# Antibody Fv substitutions against a DHHA1 domain protein

The site on the DHHA1 domain protein of Faecalibacterium duncaniae posed a mixed chemical problem. Its helices interleaved greasy and charged side chains, while a nearby glycine-rich loop offered little but backbone.

Target sequence: MEASFVAVQVGSGVNISARSLGAVNVQVIMESLGGGGHQTMAAAQLKHITPEAARARIQTAIDQYRESQKKPLSKNEPESRKKEKQG

Starting Fv: VH: QVQLVESGGGVVQPGRSLRLSCAASGFTLSSYSMHWVRQAPGKGLEWVAIIIQITGNDYYADSVKGRFTISRDNSKNTLHLQMNSLRAEDTAIYYCAREDQVIIGNQLAQYMNVWGQGTTVTVSS VL: QSVLTQPPSVSEAPRQRVTISCSGSSSKVDIDRVNWYQQFPGKAPKLLIYYNSYRASGVSDRFSGSKSGTSASLAISGLQSEDEAYYYCAAREFGNATRVFGGGTKLTVL

Predicted structure:
Amino acid sequence: MEASFVAVQVGSGVNISARSLGAVNVQVIMESLGGGGHQTMAAAQLKHITPEAARARIQTAIDQYRESQKKPLSKNEPESRKKEKQG
Amino acid sequence: QVQLVESGGGVVQPGRSLRLSCAASGFTLSSYSMHWVRQAPGKGLEWVAIIIQITGNDYYADSVKGRFTISRDNSKNTLHLQMNSLRAEDTAIYYCAREDQVIIGNQLAQYMNVWGQGTTVTVSS
Amino acid sequence: QSVLTQPPSVSEAPRQRVTISCSGSSSKVDIDRVNWYQQFPGKAPKLLIYYNSYRASGVSDRFSGSKSGTSASLAISGLQSEDEAYYYCAAREFGNATRVFGGGTKLTVL
């Protein structure tokens, strides 16, 4: 298991804890949900959401992270070192 | 062509409410985190609020917590800022901004890459 | 005062180089991921630099960004009168999705 995400209801919201063995950067995932942390341990606090809806949002963030790990096209290349764009 | 256009500004008395709108065109608003940023006359930029793309959760600067609410209407591709209990200190130009993001190395870069031209709110007695 | 500190103003002669600093408490703001914005009077801000040193599309290579310790810097070389504007650094606060701008720096080209 490369990463784990635990969602716990707290009041009207959900607290998410994320941990990874290192290959998955959970900081990126949690920051995209409005949280933060470290590359192997991070968290987010979601407001006014059920645990079921929170798990769906976590999956969306994971899916976006996986898509970004496929070679991003020109948007991610530093313009100063891109020879083909004269940049 | 990507564009943001704010509206709803005006002159109001302290204690009253206003609702600002920000119409997005050329992109799907719900695919991006969105911000409100304000600038009082002769002052610098002050970050006001964000709505997170994935969750729809909202976060605020301390100066507006409990009085302002950011929201989005995805069917109309429009961002809103509901401003209640307005004070003279809220007088400012209000900008909406689209947050773009990319991964650089092993970190997430998030930055406000598309801005509207602003709408002016004046709170005076 | 702002958790990101910038000098209120800087000035330098045409064709020279100027540096604008941005410093912050490393316990409150992520000074390792700083963005820079340019604003002309009466206009909306425009992104110049993201993630410390990456130029936004269409931004001249006369603008560069760097970072050292708890400080970030925007440098502008070959100064032109068209560079007179306000410059803001911005960063994310730790632990949540809130952002902060520095107080802004007015650049005057003499």
């Amino acid at each position: 298991m490369e990463a784990s995400f635990v969602a716990v209801q707290v009041g009207s919201g959900v607290n998410i804890s994320a941990r990874s063995l290192g290959a998955v950067n959970v900081q990126v995932i949690m920051e995209s949900l409005g949280g933060g942390g470290h590359q192997t341990m991070a968290a987010a606090q979601l407001k006014h959401i059920t645990p079921e809806a929170a798990r769906a949002r976590i999956q969306t963030a994971i899916d976006q992270y996986r898509e970004s790990q496929k070679k991003p096209l020109s948007k991610n290349e530093p313009e100063s070192r891109k020879k083909e764009k004269q940049g | 062509q990507v564009q943001l256009v704010e509206s709803g500004g005006g002159v109001v008395q302290p204690g009253r409410s206003l609702r600002l709108s920000c119409a997005a065109s050329g992109f799907t608003l719900s695919s991006y985190s969105m911000h409100w940023v304000r600038q009082a006359p002769g002052k610098g930029l002050e970050w006001v609020a964000i709505i997170i793309q994935i969750t729809g959760n909202d976060y605020y600067a301390d100066s507006v917590k409990g009085r302002f609410t950011i929201s989005r209407d995805n069917s109309k591709n429009t961002l809103h800022l509901q401003m209640n209990s307005l004070r003279a200190e809220d007088t400012a130009i209000y900008y909406c901004a689209r947050e773009d993001q990319v991964i650089i190395g092993n970190q997430l870069a998030q930055y406000m890459n598309v801005w509207g031209q602003g709408t002016t709110v004046t709170v005076s007695s | 005062q702002s958790v990101l500190t910038q000098p209120p103003s800087v000035s330098e002669a045409p064709r020279q180089r100027v540096t604008i600093s941005c410093s912050g408490s490393s316990s409150k703001v992520d000074i390792d991921r700083v963005n820079w914005y340019q604003q002309f009077p009466g206009k909306a801000p425009k992104l110049l630099i993201y993630y410390n040193s990456y130029r936004a599309s269409g931004v001249s290579d006369r603008f560069s960004g760097s970072k050292s310790g708890t400080s970030a810097s925007l440098a502008i070389s070959g100064l032109q009168s068209e560079d007179e504007a306000y410059y803001y650094c911005a960063a994310r606060e730790f632990g949540n999705a809130t952002r902060v701008f520095g107080g802004g720096t007015k650049l005057t080209v003499l």

All structures and binding effects here were computed rather than measured, and may be mistaken. Each candidate was built on the template, meaning the best design up to that point. Numbering runs sequentially along each chain, and binder residues are labelled heavy or light.

## Heavy I103V and Y111W

Heavy I103 lay against target V28 and S68, while heavy Y111 had no lasting contact. Relative to the starting design, the pair raised predicted affinity and was kept. The shorter valine retained only S68, and the tryptophan made no steady contact, so the contacts did not explain the gain.

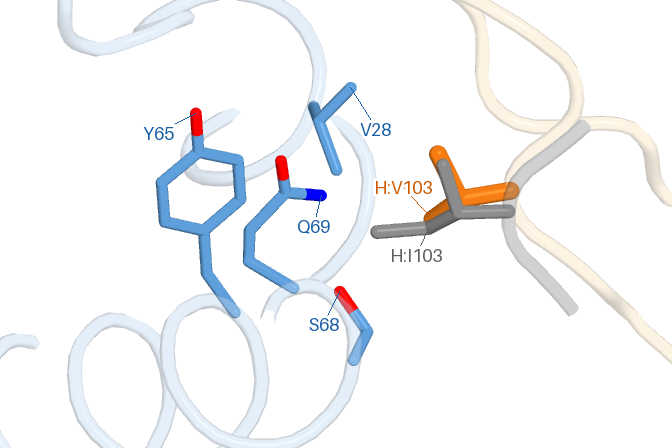
Heavy I103V near target V28, Y65, S68 and Q69, with the old side chain gray, the new one orange and target residues blue. Dashes in these pictures mark polar contacts in a single prediction; the description keeps to bonds found in a majority of the models.

## Heavy I54V and light R92K

Heavy I54 nestled among target S32, L33, R57, T60, A61 and Q64. Light R92 rested on target E31 and hydrogen-bonded to the backbone of E31 and G35. This candidate lost much of its predicted affinity and could not be placed reliably on the target. Valine may have underfilled the space between the helices, although either substitution could have been responsible.

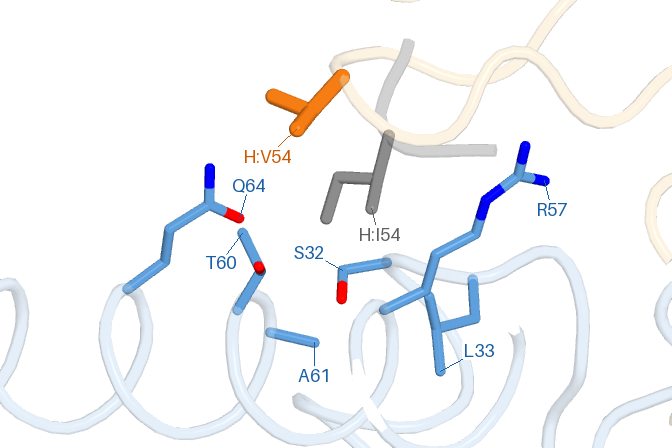
Heavy I54V among target S32, L33, R57, T60, A61 and Q64.

## Heavy Q101S and light R92K

Light R92K, at the arginine touching target E31 and G35, was now paired with a change at heavy Q101, which had no stable contact. The candidate was predicted to bind more strongly and became the template. Lysine kept only the G35 hydrogen bond, serine added no contact, and heavy T55 left target L33, so the gain had no obvious source. Since lysine was tolerated here, heavy I54V was the likelier cause of the previous loss.

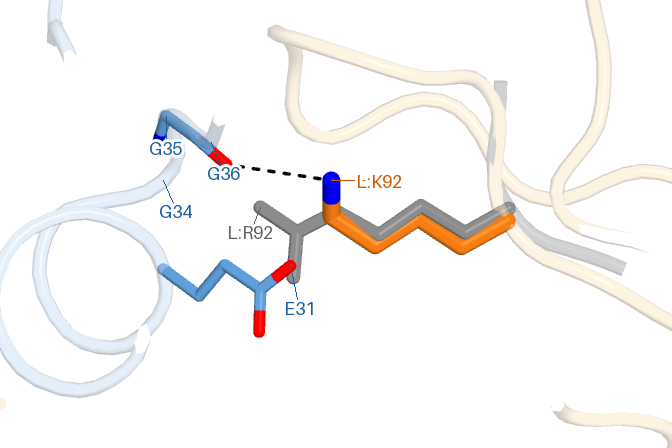
Light R92K beside target E31, G34, G35 and G36.

## Light R33G

Light R33 formed a salt bridge with target E31. Its replacement by glycine came out as a heavy loser for predicted binding. No dependable pose emerged, suggesting that the charge pair had helped anchor the light chain.

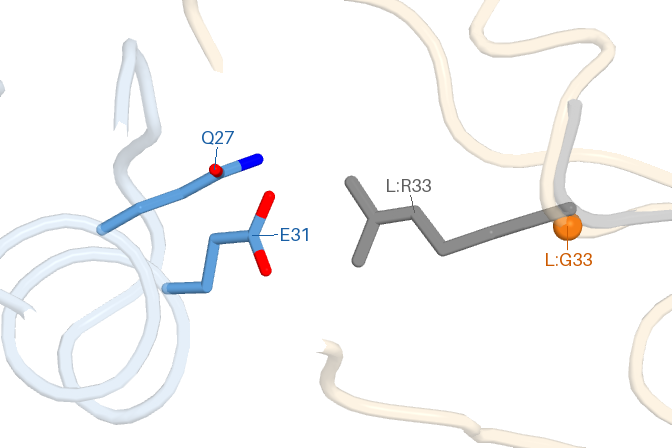
Light R33G, overlaid on the template's pose, near target Q27 and E31.

## Heavy I52F and light Y50H

Heavy I52 pressed against target L33 and G34, whereas the framework residue light Y50 had no regular contact. The candidate was expected to lose a great deal of affinity. Its position on the target was uncertain. A rigid phenyl ring may have been too large so near the target backbone, but the histidine was not tested separately.

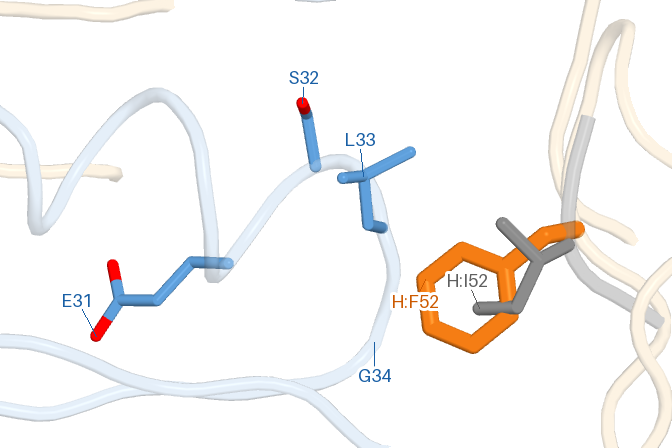
Heavy I52F, overlaid on the template's pose, near target E31, S32, L33 and G34.

## Light A97L

Light A97 sat against target G34, and their backbones shared a hydrogen bond. Leucine sharply reduced modelled binding. It still touched G34, but the hydrogen bond vanished and the pose moved, bringing heavy L108 onto target S32. The extra bulk probably held the backbones apart.

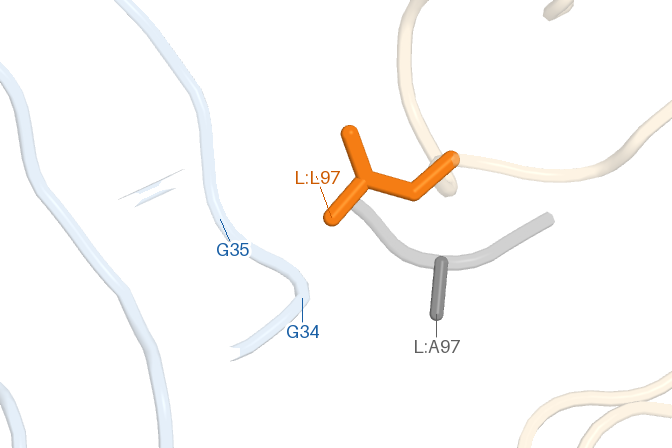
Light A97L beside target G34 and G35.

## Heavy Y32H with light Y50W and R55G

Heavy Y32 and light Y50 had no steady contact, and light R55 only grazed target S80. Together the substitutions raised predicted affinity and were carried forward. The tryptophan brushed target L73 and S80, the glycine brushed E79 and S80, and the histidine made no lasting contact. In the shifted pose, heavy I104 met target L73 and heavy L108 met S32. This added packing may have helped, though no single substitution could be credited.

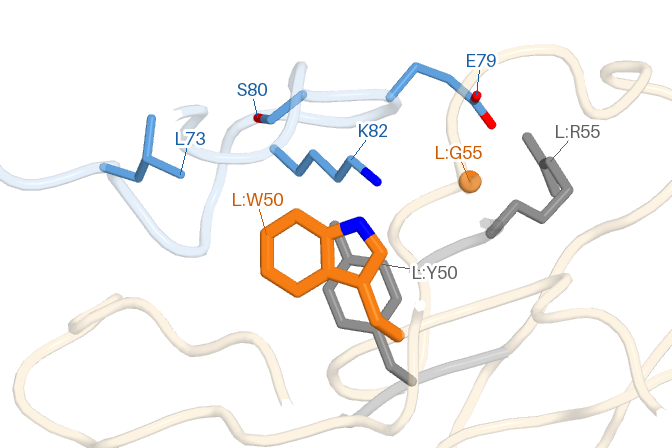
Light Y50W and R55G near target L73, E79, S80 and K82.

## Heavy N57D and light Y54R

Heavy N57 leaned on target K47 and hydrogen-bonded to its backbone, while light Y54 lay on target S80. The candidate lost predicted affinity. Aspartate kept the K47 contacts but gained no salt bridge, and arginine bonded to the target K75 backbone as the pose shifted. The new charges may have cost more to desolvate than they repaid.

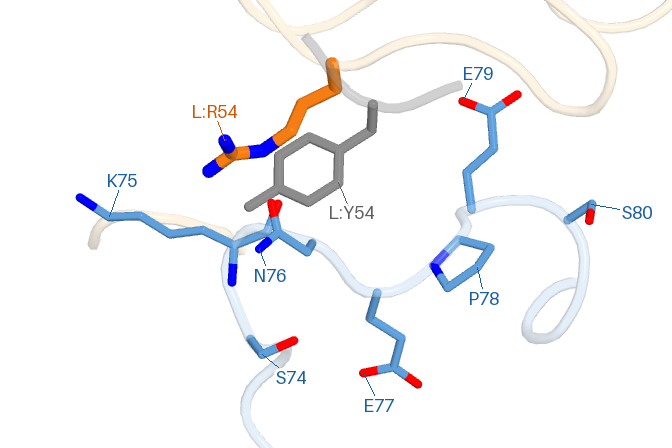
Light Y54R beside the target stretch from S74 to S80.

## Heavy D58S, G105R and L108F

Heavy D58 bonded through its backbone to target K47, heavy G105 had no stable contact, and heavy L108 covered target V28, E31 and S32. This candidate was predicted to bind far less strongly. Serine preserved the bond, arginine found no partner, and phenylalanine lost S32, although heavy T55 regained target L33. Either a poorly fitting ring or the loss of a flexible loop glycine could have contributed.

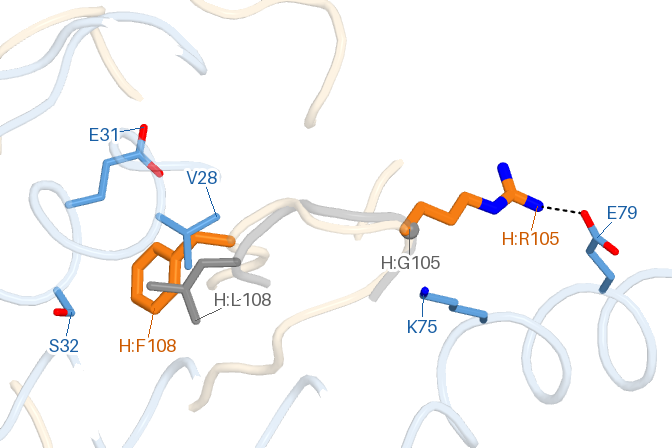
Heavy L108F and G105R with target V28, E31, S32, K75 and E79.

## Heavy S101G and N106L

Heavy S101 had no persistent contact, while heavy N106 hydrogen-bonded to target N25 through both backbone and side chain. The pair was a major loser in the binding prediction. Leucine kept the backbone bond and touched target Q39, but could not replace the amide's hydrogen bond. The glycine, still without a contact, may also have loosened CDR-H3.

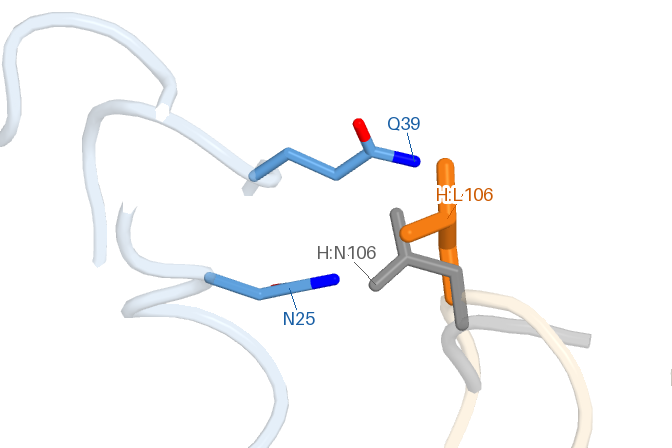
Heavy N106L beside target N25 and Q39.

## Heavy I104R and Q107R

Heavy I104 rested on target L73, and heavy Q107 skimmed target V28. The double-arginine candidate was expected to lose affinity. Heavy R104 only grazed target L73 and S80, and heavy R107 only Q27 and V28, though heavy N106 packed closer to N25. Trading hydrophobic contact for unpaired charges was a plausible cause.

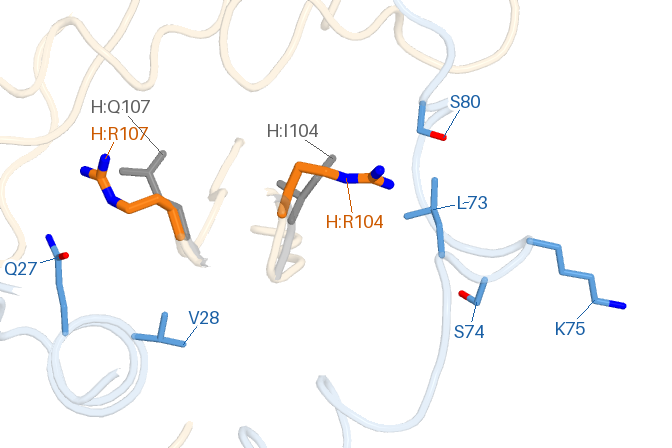
Heavy I104R and Q107R with target Q27, V28, L73, S74, K75 and S80.

## Heavy V102A and light G95S

Heavy V102 also lay on target L73, while light G95 lightly touched target G34, G35 and G36. These substitutions reduced modelled binding. Alanine no longer reached L73, and serine brushed only G35 and G36. The pose shifted, giving light F94 a backbone hydrogen bond to target G37 but taking heavy L108 off S32. The lost packing may have outweighed the new bond.

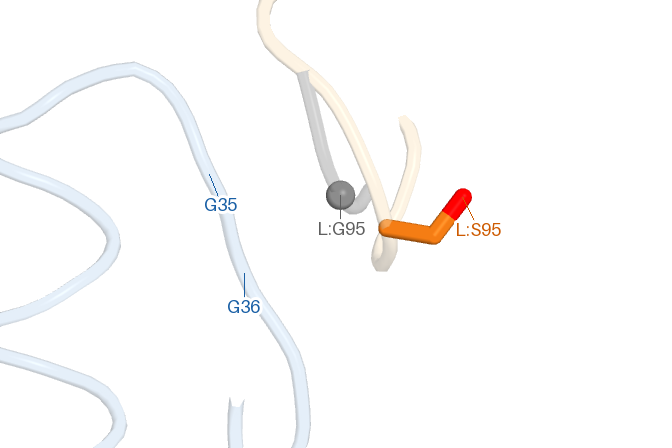
Light G95S beside target G35 and G36.

## Light G55S

Light G55 made only glancing contact with target E79 and S80. Serine kept predicted affinity at about the template's level and was not adopted. It had no steady contact, while light Y51 picked up target K75. This peripheral position seemed to accept either small residue.

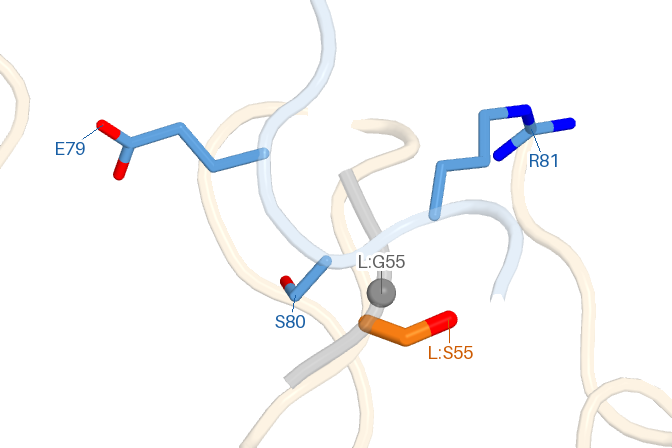
Light G55S near target E79, S80 and R81.

## Heavy N57D and N113A with light Y54R

The earlier substitutions at heavy N57, on target K47, and light Y54, on target S80, were joined by one at heavy N113, which had no regular contact. The candidate suffered a large predicted loss of affinity. Aspartate kept the K47 contacts, arginine and alanine had none that lasted, and heavy I104 left target L73. Light G55, D61 and F63 newly engaged target R81. The drop exceeded that of the pair alone, suggesting that heavy N113 had supported the shape of CDR-H3.

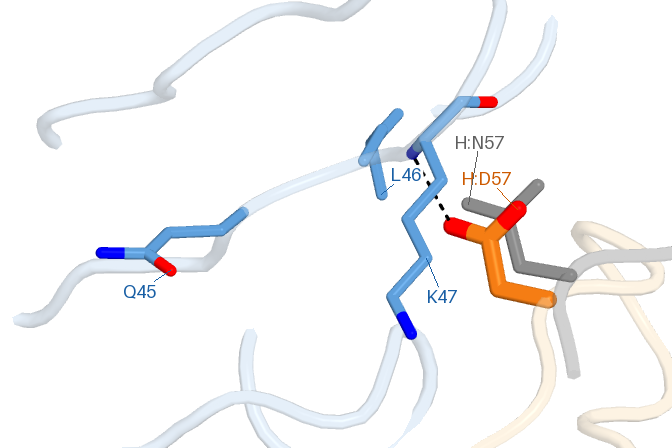
Heavy N57D beside target Q45, L46 and K47.

## Heavy N57S

Heavy N57, with its packing and hydrogen bond to target K47, was next replaced alone. The serine candidate was predicted to bind more strongly and became the template. Serine kept both interactions in a shifted pose, while heavy D58 lost its K47 bond and heavy L108 left target V28. A smaller neutral group may have fitted more easily, but no new contact accounted for the gain.

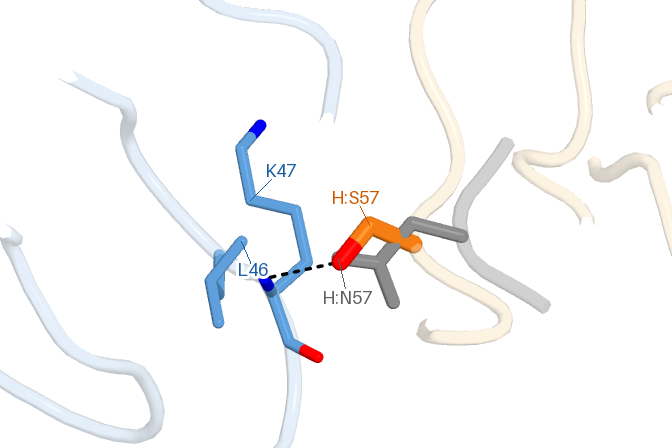
Heavy N57S beside target L46 and K47.

## Heavy L108Q

Heavy L108 now lay on target E31 and S32. Glutamine proved a severe loser for computed binding. It touched target V28 instead, and the pose moved. Contacts gained by heavy T55, D58 and N106, with target L33, K47 and N25 respectively, did not compensate. This helix face probably suited a compact nonpolar side chain, consistent with the earlier phenylalanine candidate.

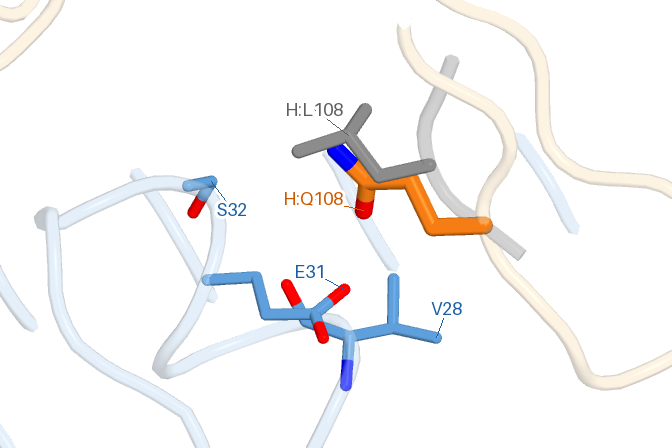
Heavy L108Q against target V28, E31 and S32.

## The resulting design

The best design carried heavy Y32H, N57S, Q101S, I103V and Y111W with light Y50W, R55G and R92K. It had a confidently modelled interface and far better predicted binding than the start.

Final Fv: VH: QVQLVESGGGVVQPGRSLRLSCAASGFTLSSHSMHWVRQAPGKGLEWVAIIIQITGSDYYADSVKGRFTISRDNSKNTLHLQMNSLRAEDTAIYYCAREDSVVIGNQLAQWMNVWGQGTTVTVSS VL: QSVLTQPPSVSEAPRQRVTISCSGSSSKVDIDRVNWYQQFPGKAPKLLIWYNSYGASGVSDRFSGSKSGTSASLAISGLQSEDEAYYYCAAKEFGNATRVFGGGTKLTVL

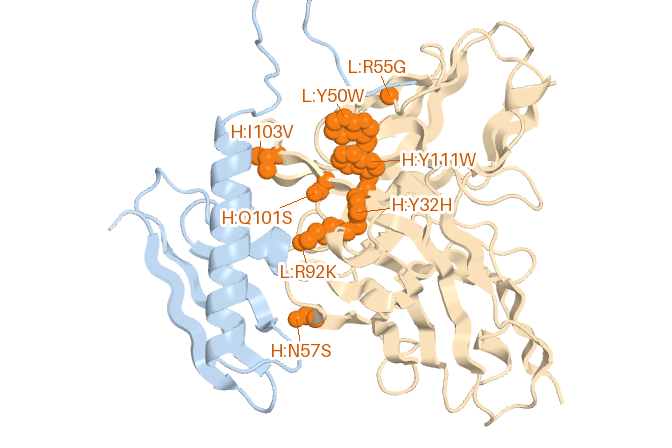
The final complex, with the target pale blue, the binder pale orange and side chains differing from the start as orange spheres.

## What the target wanted

The predictions favored aliphatic side chains on the target helices: leucine at heavy 108 and, less directly, isoleucine at heavy 52 and 54. They also leaned toward keeping heavy V102 and I104 on target L73.

The preferred polar contacts were a positive charge at light 33 for target E31, a small neutral hydroxyl at heavy 57 for the K47 backbone, and probably an amide at heavy 106 for N25. At the target's glycine loop, light 97 needed to stay small to reach the G34 backbone, while lysine sufficed at light 92 for G35.

The changes to avoid were added bulk against that loop, trimmed or polar replacements for the main hydrophobic contacts, and probably new charges without partners. Extra contacts alone were a poor guide to predicted affinity.